# Minibinder design review: a pentatricopeptide repeat-containing protein

Target, a pentatricopeptide repeat-containing protein: MTVALNHLVPQKDALNLEPAEMWSLMGGLEGVQRMRENGRILVALASYVERWNFDEGIIIAERMRRDGLQLRRAVTQIMVATFFGRQQMRIPFYLHEVASSYYLMRQRLLVLYETNHSGLYSRLAEAL

Starting binder: MTREERLARVRREGPRDKSRAIRRLIRDWKRNREPPSAEELRFIADYLLTSPAGFDELMERRS

The two are predicted to dock like this:
């Protein structure tokens, strides 16, 4: 639960963005579901690298799993709000949480691969 | 199955099953105690980049 505090406070820019524009840029429901699936891939990559690095890798992988749970929770809230029509005014906040969590997960993966000195870091940095 | 055959299978998977196939590929790395190849990482990175398409634009606007 402690990870959620940094991502539950809306950014001023994200809060002021028109809900329809945020929804469109994220690709609607299909897009946020894809971000959830991409997040699962990011967690799997972190869990694999954790096997070979027990120092900073363990800490970063735990933070990745924490962010992945927050991402999944935020996508679930968007789906509930959309499907059942509850708390629709909160959808922009959930979209912000999805975007922030996914961005952080991408950044954590880059750090994790850099600390591994695998030689594949530059390819991942260009792709992410 | 060879490493190349496993990746070829993932490339053939339809959009609905692609994420699961990628996660299975990663699990096989752990099971076989093998490092990822550059081609496998490139494929996965390309997959992550091509979707969701508007994410990077959204993050730039928040700045």

All structures and binding effects described here are computed predictions, not experimental measurements.

## Ala45→Val and Leu48→Ile

In the binder's third helix, Ala45 touches target Ala127, while Leu48 lies against target Asn38, Ile41 and Leu128. Predicted affinity improves with the two substitutions, and this mutant becomes the current lead.

Val45 now meets target Leu109 and Tyr113. Ile48 trades target Leu128 for Leu42 and Leu109 and adds a backbone hydrogen bond to target Tyr102. The β-branched side chains probably fit this hydrophobic patch better, though neither can be credited alone.

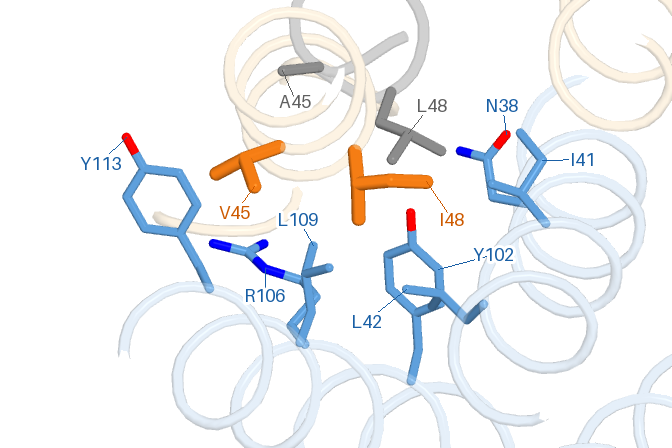
Leu48→Ile and Ala45→Val, old side chains in gray and new in orange, with target residues including Leu42, Leu109 and Tyr113 in blue. Only one of the repeated predictions is pictured each time, with dashes for its possible hydrogen bonds; the text follows the consensus of the predictions, so the two can differ.

## Pro15→Glu and Val45→Trp

Binder Pro15, in helix 2, only grazes target Arg34, while Val45 rests on target Leu109 and Tyr113. Modelled affinity after these substitutions is reduced, so the current lead stands.

Glu15 finds no stable partner, and Trp45 exchanges target Tyr113 for Leu110. Helix 2 also loses contact with target Arg40 and Ala44, suggesting that the indole is too bulky to fit without disturbing the binder elsewhere.

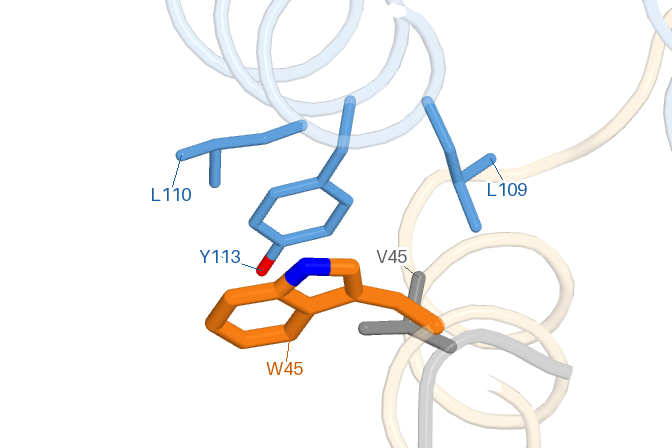
Val45→Trp beside target Leu109, Leu110 and Tyr113.

## Lys30→Gly and Ile48→Leu

Binder Lys30, in helix 2, leans on target Tyr48, and Ile48 sits among target Asn38, Ile41, Leu42 and Leu109. Following the substitutions, the modelled complex shows impaired binding, and neither is kept.

Gly30 hardly reaches the tyrosine, and Leu48 lets go of target Leu42 and Leu109. Poorer packing is a likely cause, and glycine may also loosen the helix.

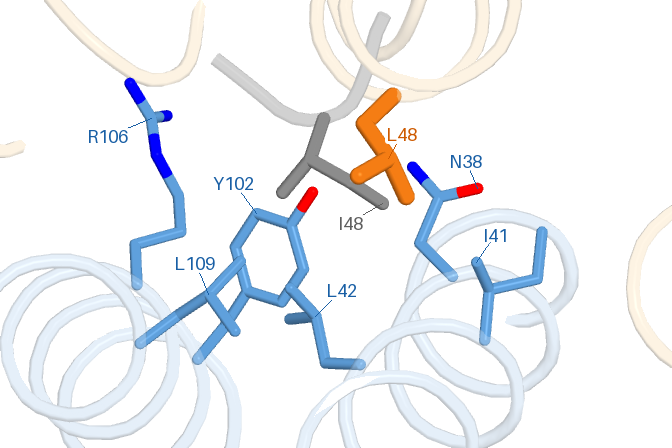
Ile48→Leu among target Asn38, Ile41, Leu42 and Leu109.

## Arg23→Gln, Lys30→Arg and Val45→Ile

Binder Arg23, in helix 2, forms a salt bridge with target Glu37 but lies near the like-charged target Arg40. Lys30 touches target Tyr48, and Val45 touches target Leu109 and Tyr113. In the predictions, this combination appears neutral and is not adopted.

Gln23 hydrogen-bonds to target Glu37, perhaps offsetting the lost salt bridge by removing the repulsion. Arg30 and Ile45 preserve their predecessors' contacts.

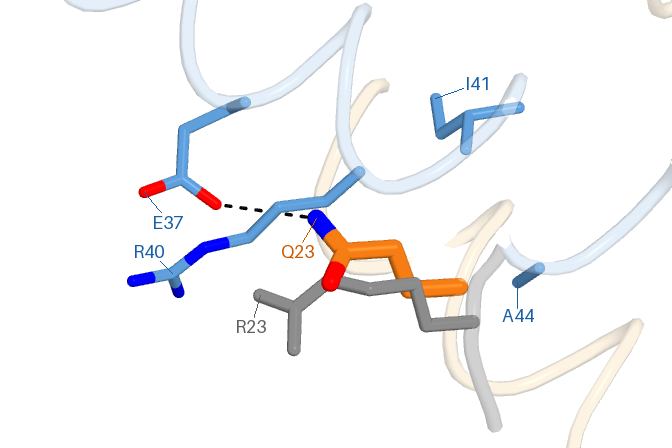
Arg23→Gln with target Glu37, Arg40, Ile41 and Ala44.

## Arg33→Pro and Asp56→Leu

Binder loop residue Arg33 sits near target Arg51, and Asp56, in helix 4, forms a salt bridge with target Arg106. Predicted affinity worsens for this mutant, leaving the current lead in place.

Pro33 makes no lasting contact, Leu56 only brushes the target's Arg106, and the binder shifts. Any relief from charge repulsion seems outweighed by the missing salt bridge or a stiffer loop.

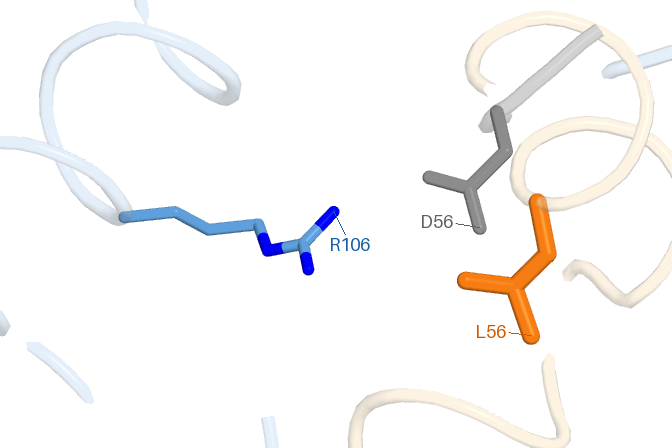
Asp56→Leu next to target Arg106.

## Gly54→Val and Arg62→Leu

In binder helix 4, Gly54 skims target Leu25, and Arg62 lightly touches target Leu15, Leu17, His96, Ala99 and Ser100. Expected affinity after the substitutions is lower, and both are dropped.

Val54 contacts target Leu25 and Met26, and Leu62 contacts target Leu15. However, binder Leu58 leaves target Met22, and binder Leu49 leaves target Arg106. The new hydrophobic contacts may come at the expense of better ones.

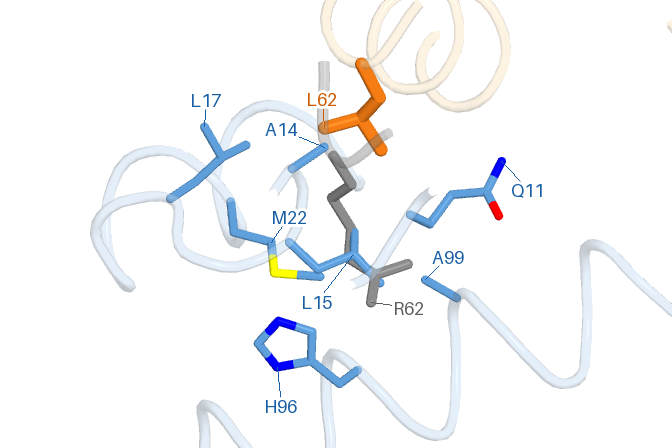
Arg62→Leu near target Leu15, Leu17, His96 and Ala99.

## Glu34→Met, Leu49→Gln and Met59→Val

Binder loop residue Glu34 makes a backbone hydrogen bond to target Tyr48. Leu49, in helix 3, lies along target Arg106, and Met59, in helix 4, against target Tyr103. Following these changes, the complex shows weaker computed binding, so the current lead remains.

Met34 and Val59 keep those interactions, but Gln49 scarcely engages target Arg106 or Leu110. A polar amide may be a poor replacement for leucine here, although its effect is not isolated.

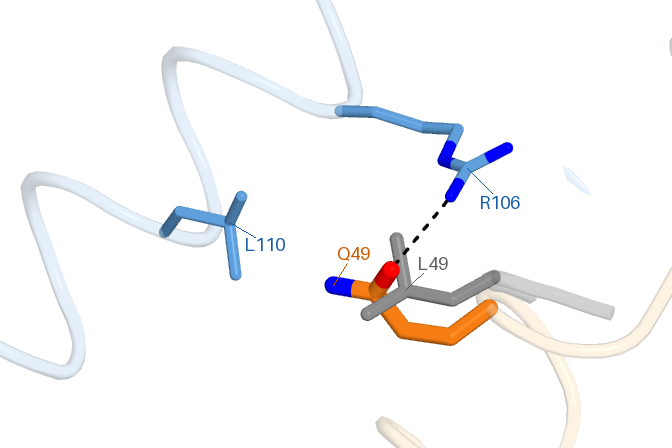
Leu49→Gln with target Arg106 and Leu110.

## Glu34→Phe and Val45→Glu

Binder Glu34 has its backbone hydrogen bond to target Tyr48, and Val45 covers target Leu109 and Tyr113. As modelled, the pair appears to compromise binding severely and is discarded.

The binder moves, Phe34 loses the hydrogen bond, and Glu45 retains only target Tyr113. Binder Ile48 also parts from target Leu109. The cost of placing a carboxylate on a hydrophobic patch is a plausible cause, alongside the loop change.

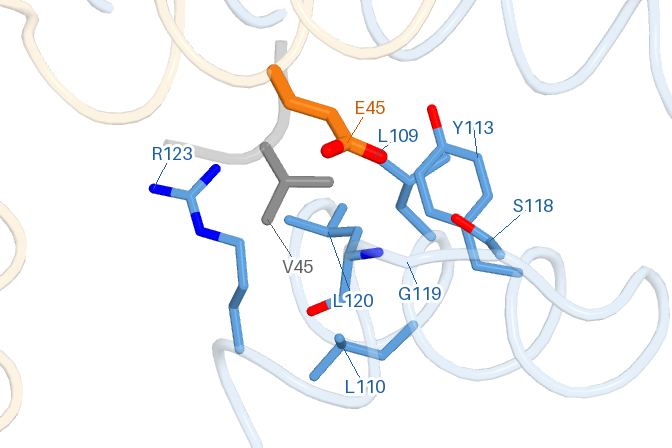
Val45→Glu with target residues including Leu109, Leu110 and Tyr113.

## Ile48→Val and Asp56→Asn

Binder Ile48 reaches target Asn38, Ile41, Leu42 and Leu109, while Asp56 pairs with target Arg106. Predicted affinity worsens, and the mutant is set aside.

The shorter Val48 no longer reaches target Leu109, and Asn56 offers a hydrogen bond in place of the salt bridge. Both substitutions are conservative, yet each probably removes something useful: reach in one case, charge in the other.

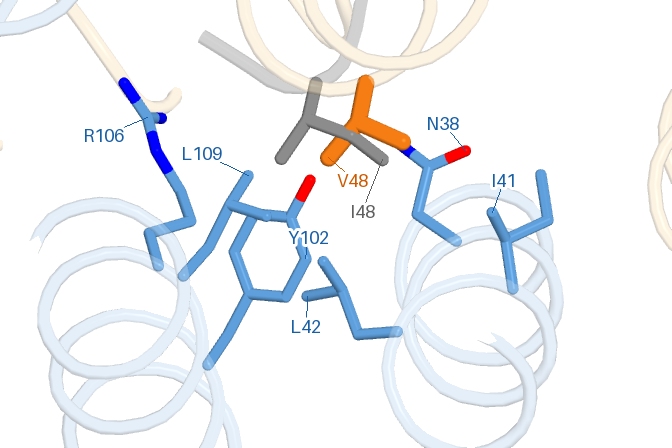
Ile48→Val amid target Asn38, Ile41, Leu42 and Leu109.

## Lys30→Glu, Leu41→Phe and Leu49→Met

Binder Lys30 touches target Tyr48. In helix 3, Leu41 meets target Leu45, Tyr113 and Asn116, and Leu49 meets target Arg106. Computed affinity after these substitutions is improved, making this mutant the current lead.

Phe41 settles among target Leu45, Leu112, Tyr113 and Leu120, Met49 adds target Leu110, and Glu30 stays on target Tyr48. Fuller hydrophobic packing likely helps, but the three contributions cannot be separated.

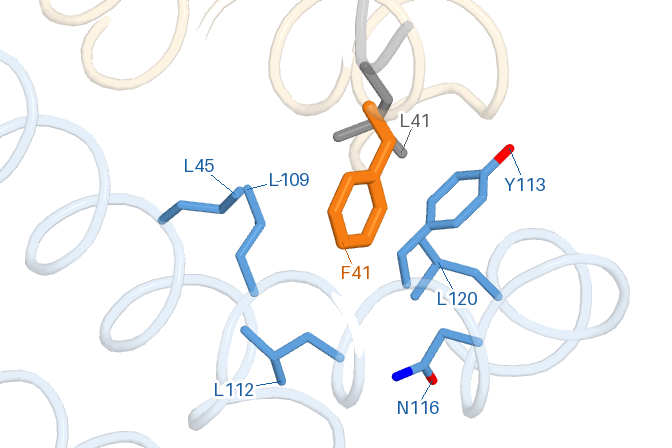
Leu41→Phe among target Leu45, Leu112, Tyr113 and Leu120.

## Pro15→Glu and Ala38→Trp

Binder Pro15 grazes target Arg34, and Ala38, in helix 3, touches target Tyr121. The predictions suggest a neutral effect on binding, so the current lead is retained.

Glu15 remains peripheral, while Trp38 lies against target Tyr113 and His117 instead. The larger ring seems to exchange one contact surface for another without net benefit.

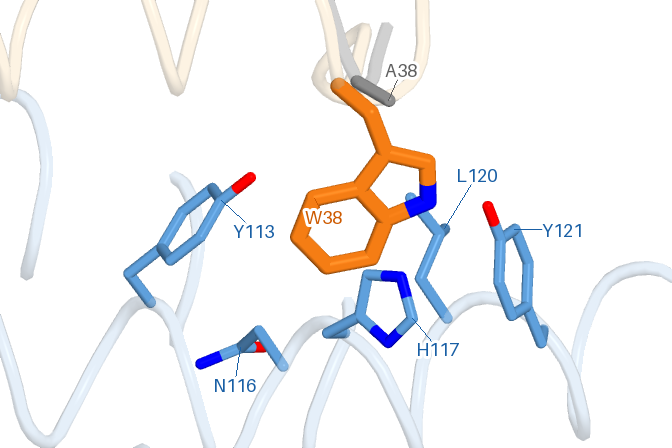
Ala38→Trp near target Tyr113, His117 and Tyr121.

## Glu30→Asp, Ile44→Ala and Met59→Ser

Binder Glu30 rests on target Tyr48, and Met59 on target Tyr103. Ile44, in helix 3, only skirts target Ile41 and Leu45. Predicted affinity falls sharply, and none of the substitutions carries forward.

Asp30 gains a hydrogen bond to target Tyr48 and a salt bridge to target Arg51, but Ala44 and Ser59 have no persistent target contacts. The binder repositions, and its Arg23 separates from target Glu37. Trimming two hydrophobic side chains may cost both interface packing and support within the binder.

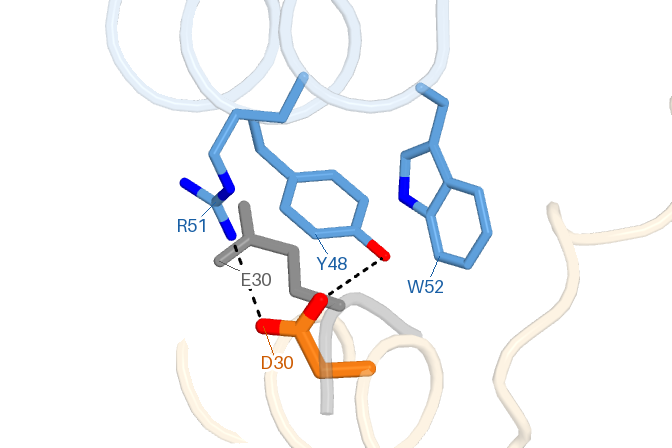
Glu30→Asp with target Tyr48, Arg51 and Trp52, the old binder overlaid on the new pose.

## Ser19→Arg, Arg23→Glu and Ser51→Gly

Binder Ser19, in helix 2, and Ser51, in a loop, both hydrogen-bond to target Asn38. Ser51 also has a backbone hydrogen bond to target Tyr102, and Arg23 pairs with target Glu37. Following the substitutions, modelled binding is impaired, and the current lead holds.

Arg19 and Glu23 form salt bridges with target Glu37 and Arg40, respectively, but Arg19 approaches target Arg34 and Gly51 loses the serine's hydrogen bonds. Repulsion and a looser loop may outweigh the new charge pairs.

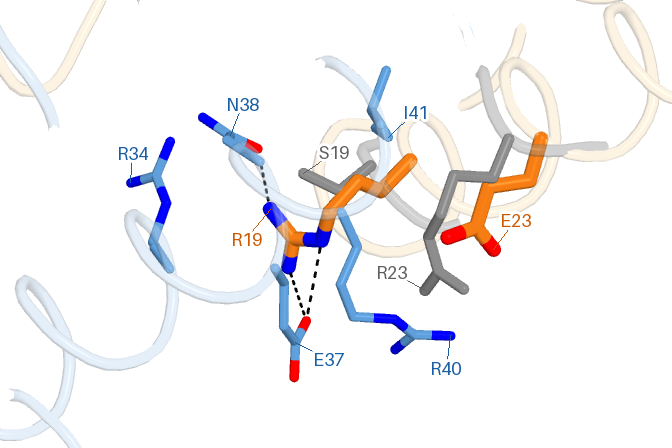
Ser19→Arg and Arg23→Glu with target Arg34, Glu37, Asn38 and Arg40.

## Pro36→Leu and Met49→Leu

Binder loop residue Pro36 sits against target Tyr48, and Met49 spans target Arg106 and Leu110. By prediction, this mutant appears to weaken binding greatly and is not kept.

Both leucines retain those partners, and Leu36 adds a backbone hydrogen bond to the tyrosine. However, binder Trp29 loses target Leu45 and Tyr48. Since earlier leads carry Leu49, the likelier explanation is that proline shapes the loop and helps position Trp29.

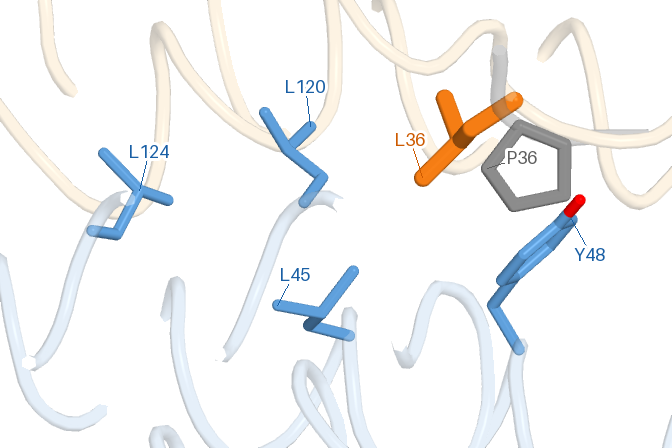
Pro36→Leu beside target Leu45, Tyr48, Leu120 and Leu124.

## Ser19→Thr and Phe55→Tyr

Binder Ser19 contacts target Glu37 and Asn38. Phe55, in helix 4, nestles among target Met35, Ala99, Tyr102, Tyr103 and Arg106. Expected affinity worsens, so the current lead is unchanged.

Thr19 adds target Ile41, which binder Ile48 loses, and Tyr55 keeps the ring's packing while hydrogen-bonding to the target backbone. These contacts do not readily explain the decline, though burying a hydroxyl may cost more than its bonds repay.

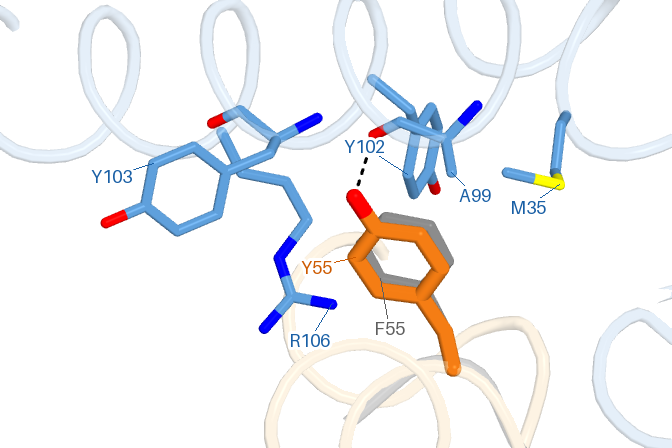
Phe55→Tyr among target Met35, Ala99, Tyr102, Tyr103 and Arg106.

## Ser19→Pro and Met49→Phe

Binder Ser19 touches target Glu37 and hydrogen-bonds to target Asn38, while Met49 lies across target Arg106 and Leu110. Predicted affinity after the substitutions is essentially unchanged, and the current lead stays.

Pro19 gives up the hydrogen bond but touches target Arg34, and Phe49 extends to target Leu109. Either both changes are tolerated or their effects cancel.

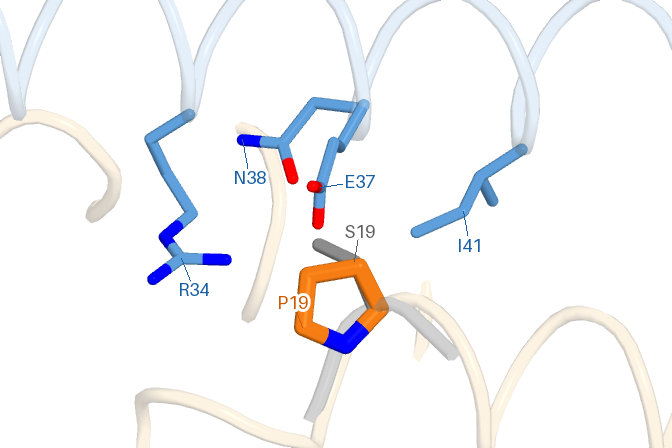
Ser19→Pro near target Arg34, Glu37, Asn38 and Ile41.

## Ala38→Leu, Ile44→Asn and Glu60→Arg

Binder Ala38 touches target Tyr121, Ile44 brushes target Ile41 and Leu45, and Glu60, in helix 4, has no regular target partner. Following these substitutions, the complex shows much poorer predicted binding, and the mutant is dropped.

Leu38 meets target Glu114, while neither Asn44 nor Arg60 holds a target contact. The binder shifts and loses its salt bridge to target Glu37. Both mutants that replace Ile44 move and fare badly, hinting at a structural role, though each includes other substitutions.

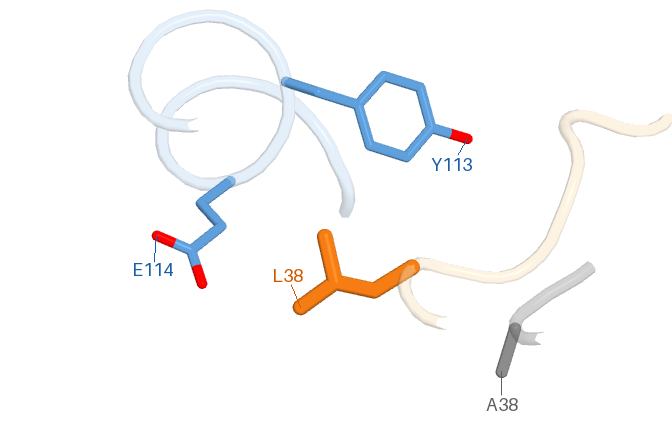
Ala38→Leu with target Tyr113 and Glu114, the old binder overlaid on the new pose.

## The resulting design

The best design carries Lys30→Glu, Leu41→Phe, Ala45→Val, Leu48→Ile and Leu49→Met. It is predicted to bind far better than the starting binder, with a confidently modelled interface.

Final binder: MTREERLARVRREGPRDKSRAIRRLIRDWERNREPPSAEEFRFIVDYIMTSPAGFDELMERRS

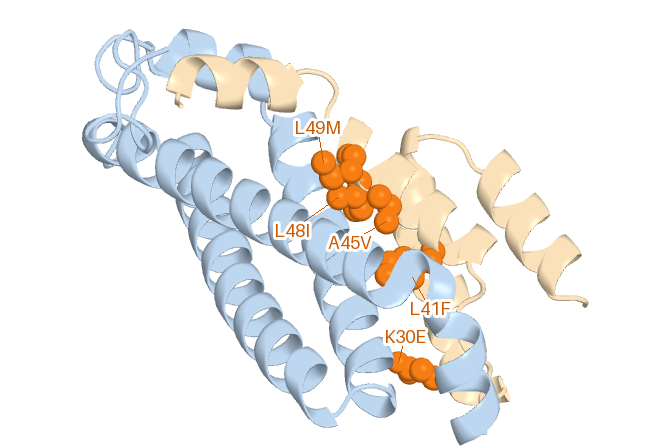
The whole final complex, with the target pale blue, the binder pale orange and the side chains that differ from the start as orange spheres.

## What this target wants from a binder

The predictions favor a closely fitted hydrophobic face on binder helix 3. That means phenylalanine at 41 against target Leu112, Tyr113 and Leu120, valine or isoleucine at 45, isoleucine at 48 to reach target Leu42 and Leu109, and a nonpolar residue such as methionine at 49.

Further along the binder, they favor Ser51 for hydrogen bonding to target Asn38, Phe55 beside target Tyr102 and Tyr103, and a negative charge at 56 opposite target Arg106. Binder Leu58 and Met59 supply additional nonpolar packing. Binder Trp29 and Pro36 flank target Tyr48, while position 23 suits arginine or glutamine facing target Glu37.

Because every mutant combines substitutions, the cautions are inferences. The predictions disfavor a charged or very bulky residue at binder position 45, a small or polar one at 44, a polar one at 49, a hydroxyl on the ring at 55, and replacement of Pro36 or Asp56. New salt bridges bring no predicted gain in mutants that also give up established packing.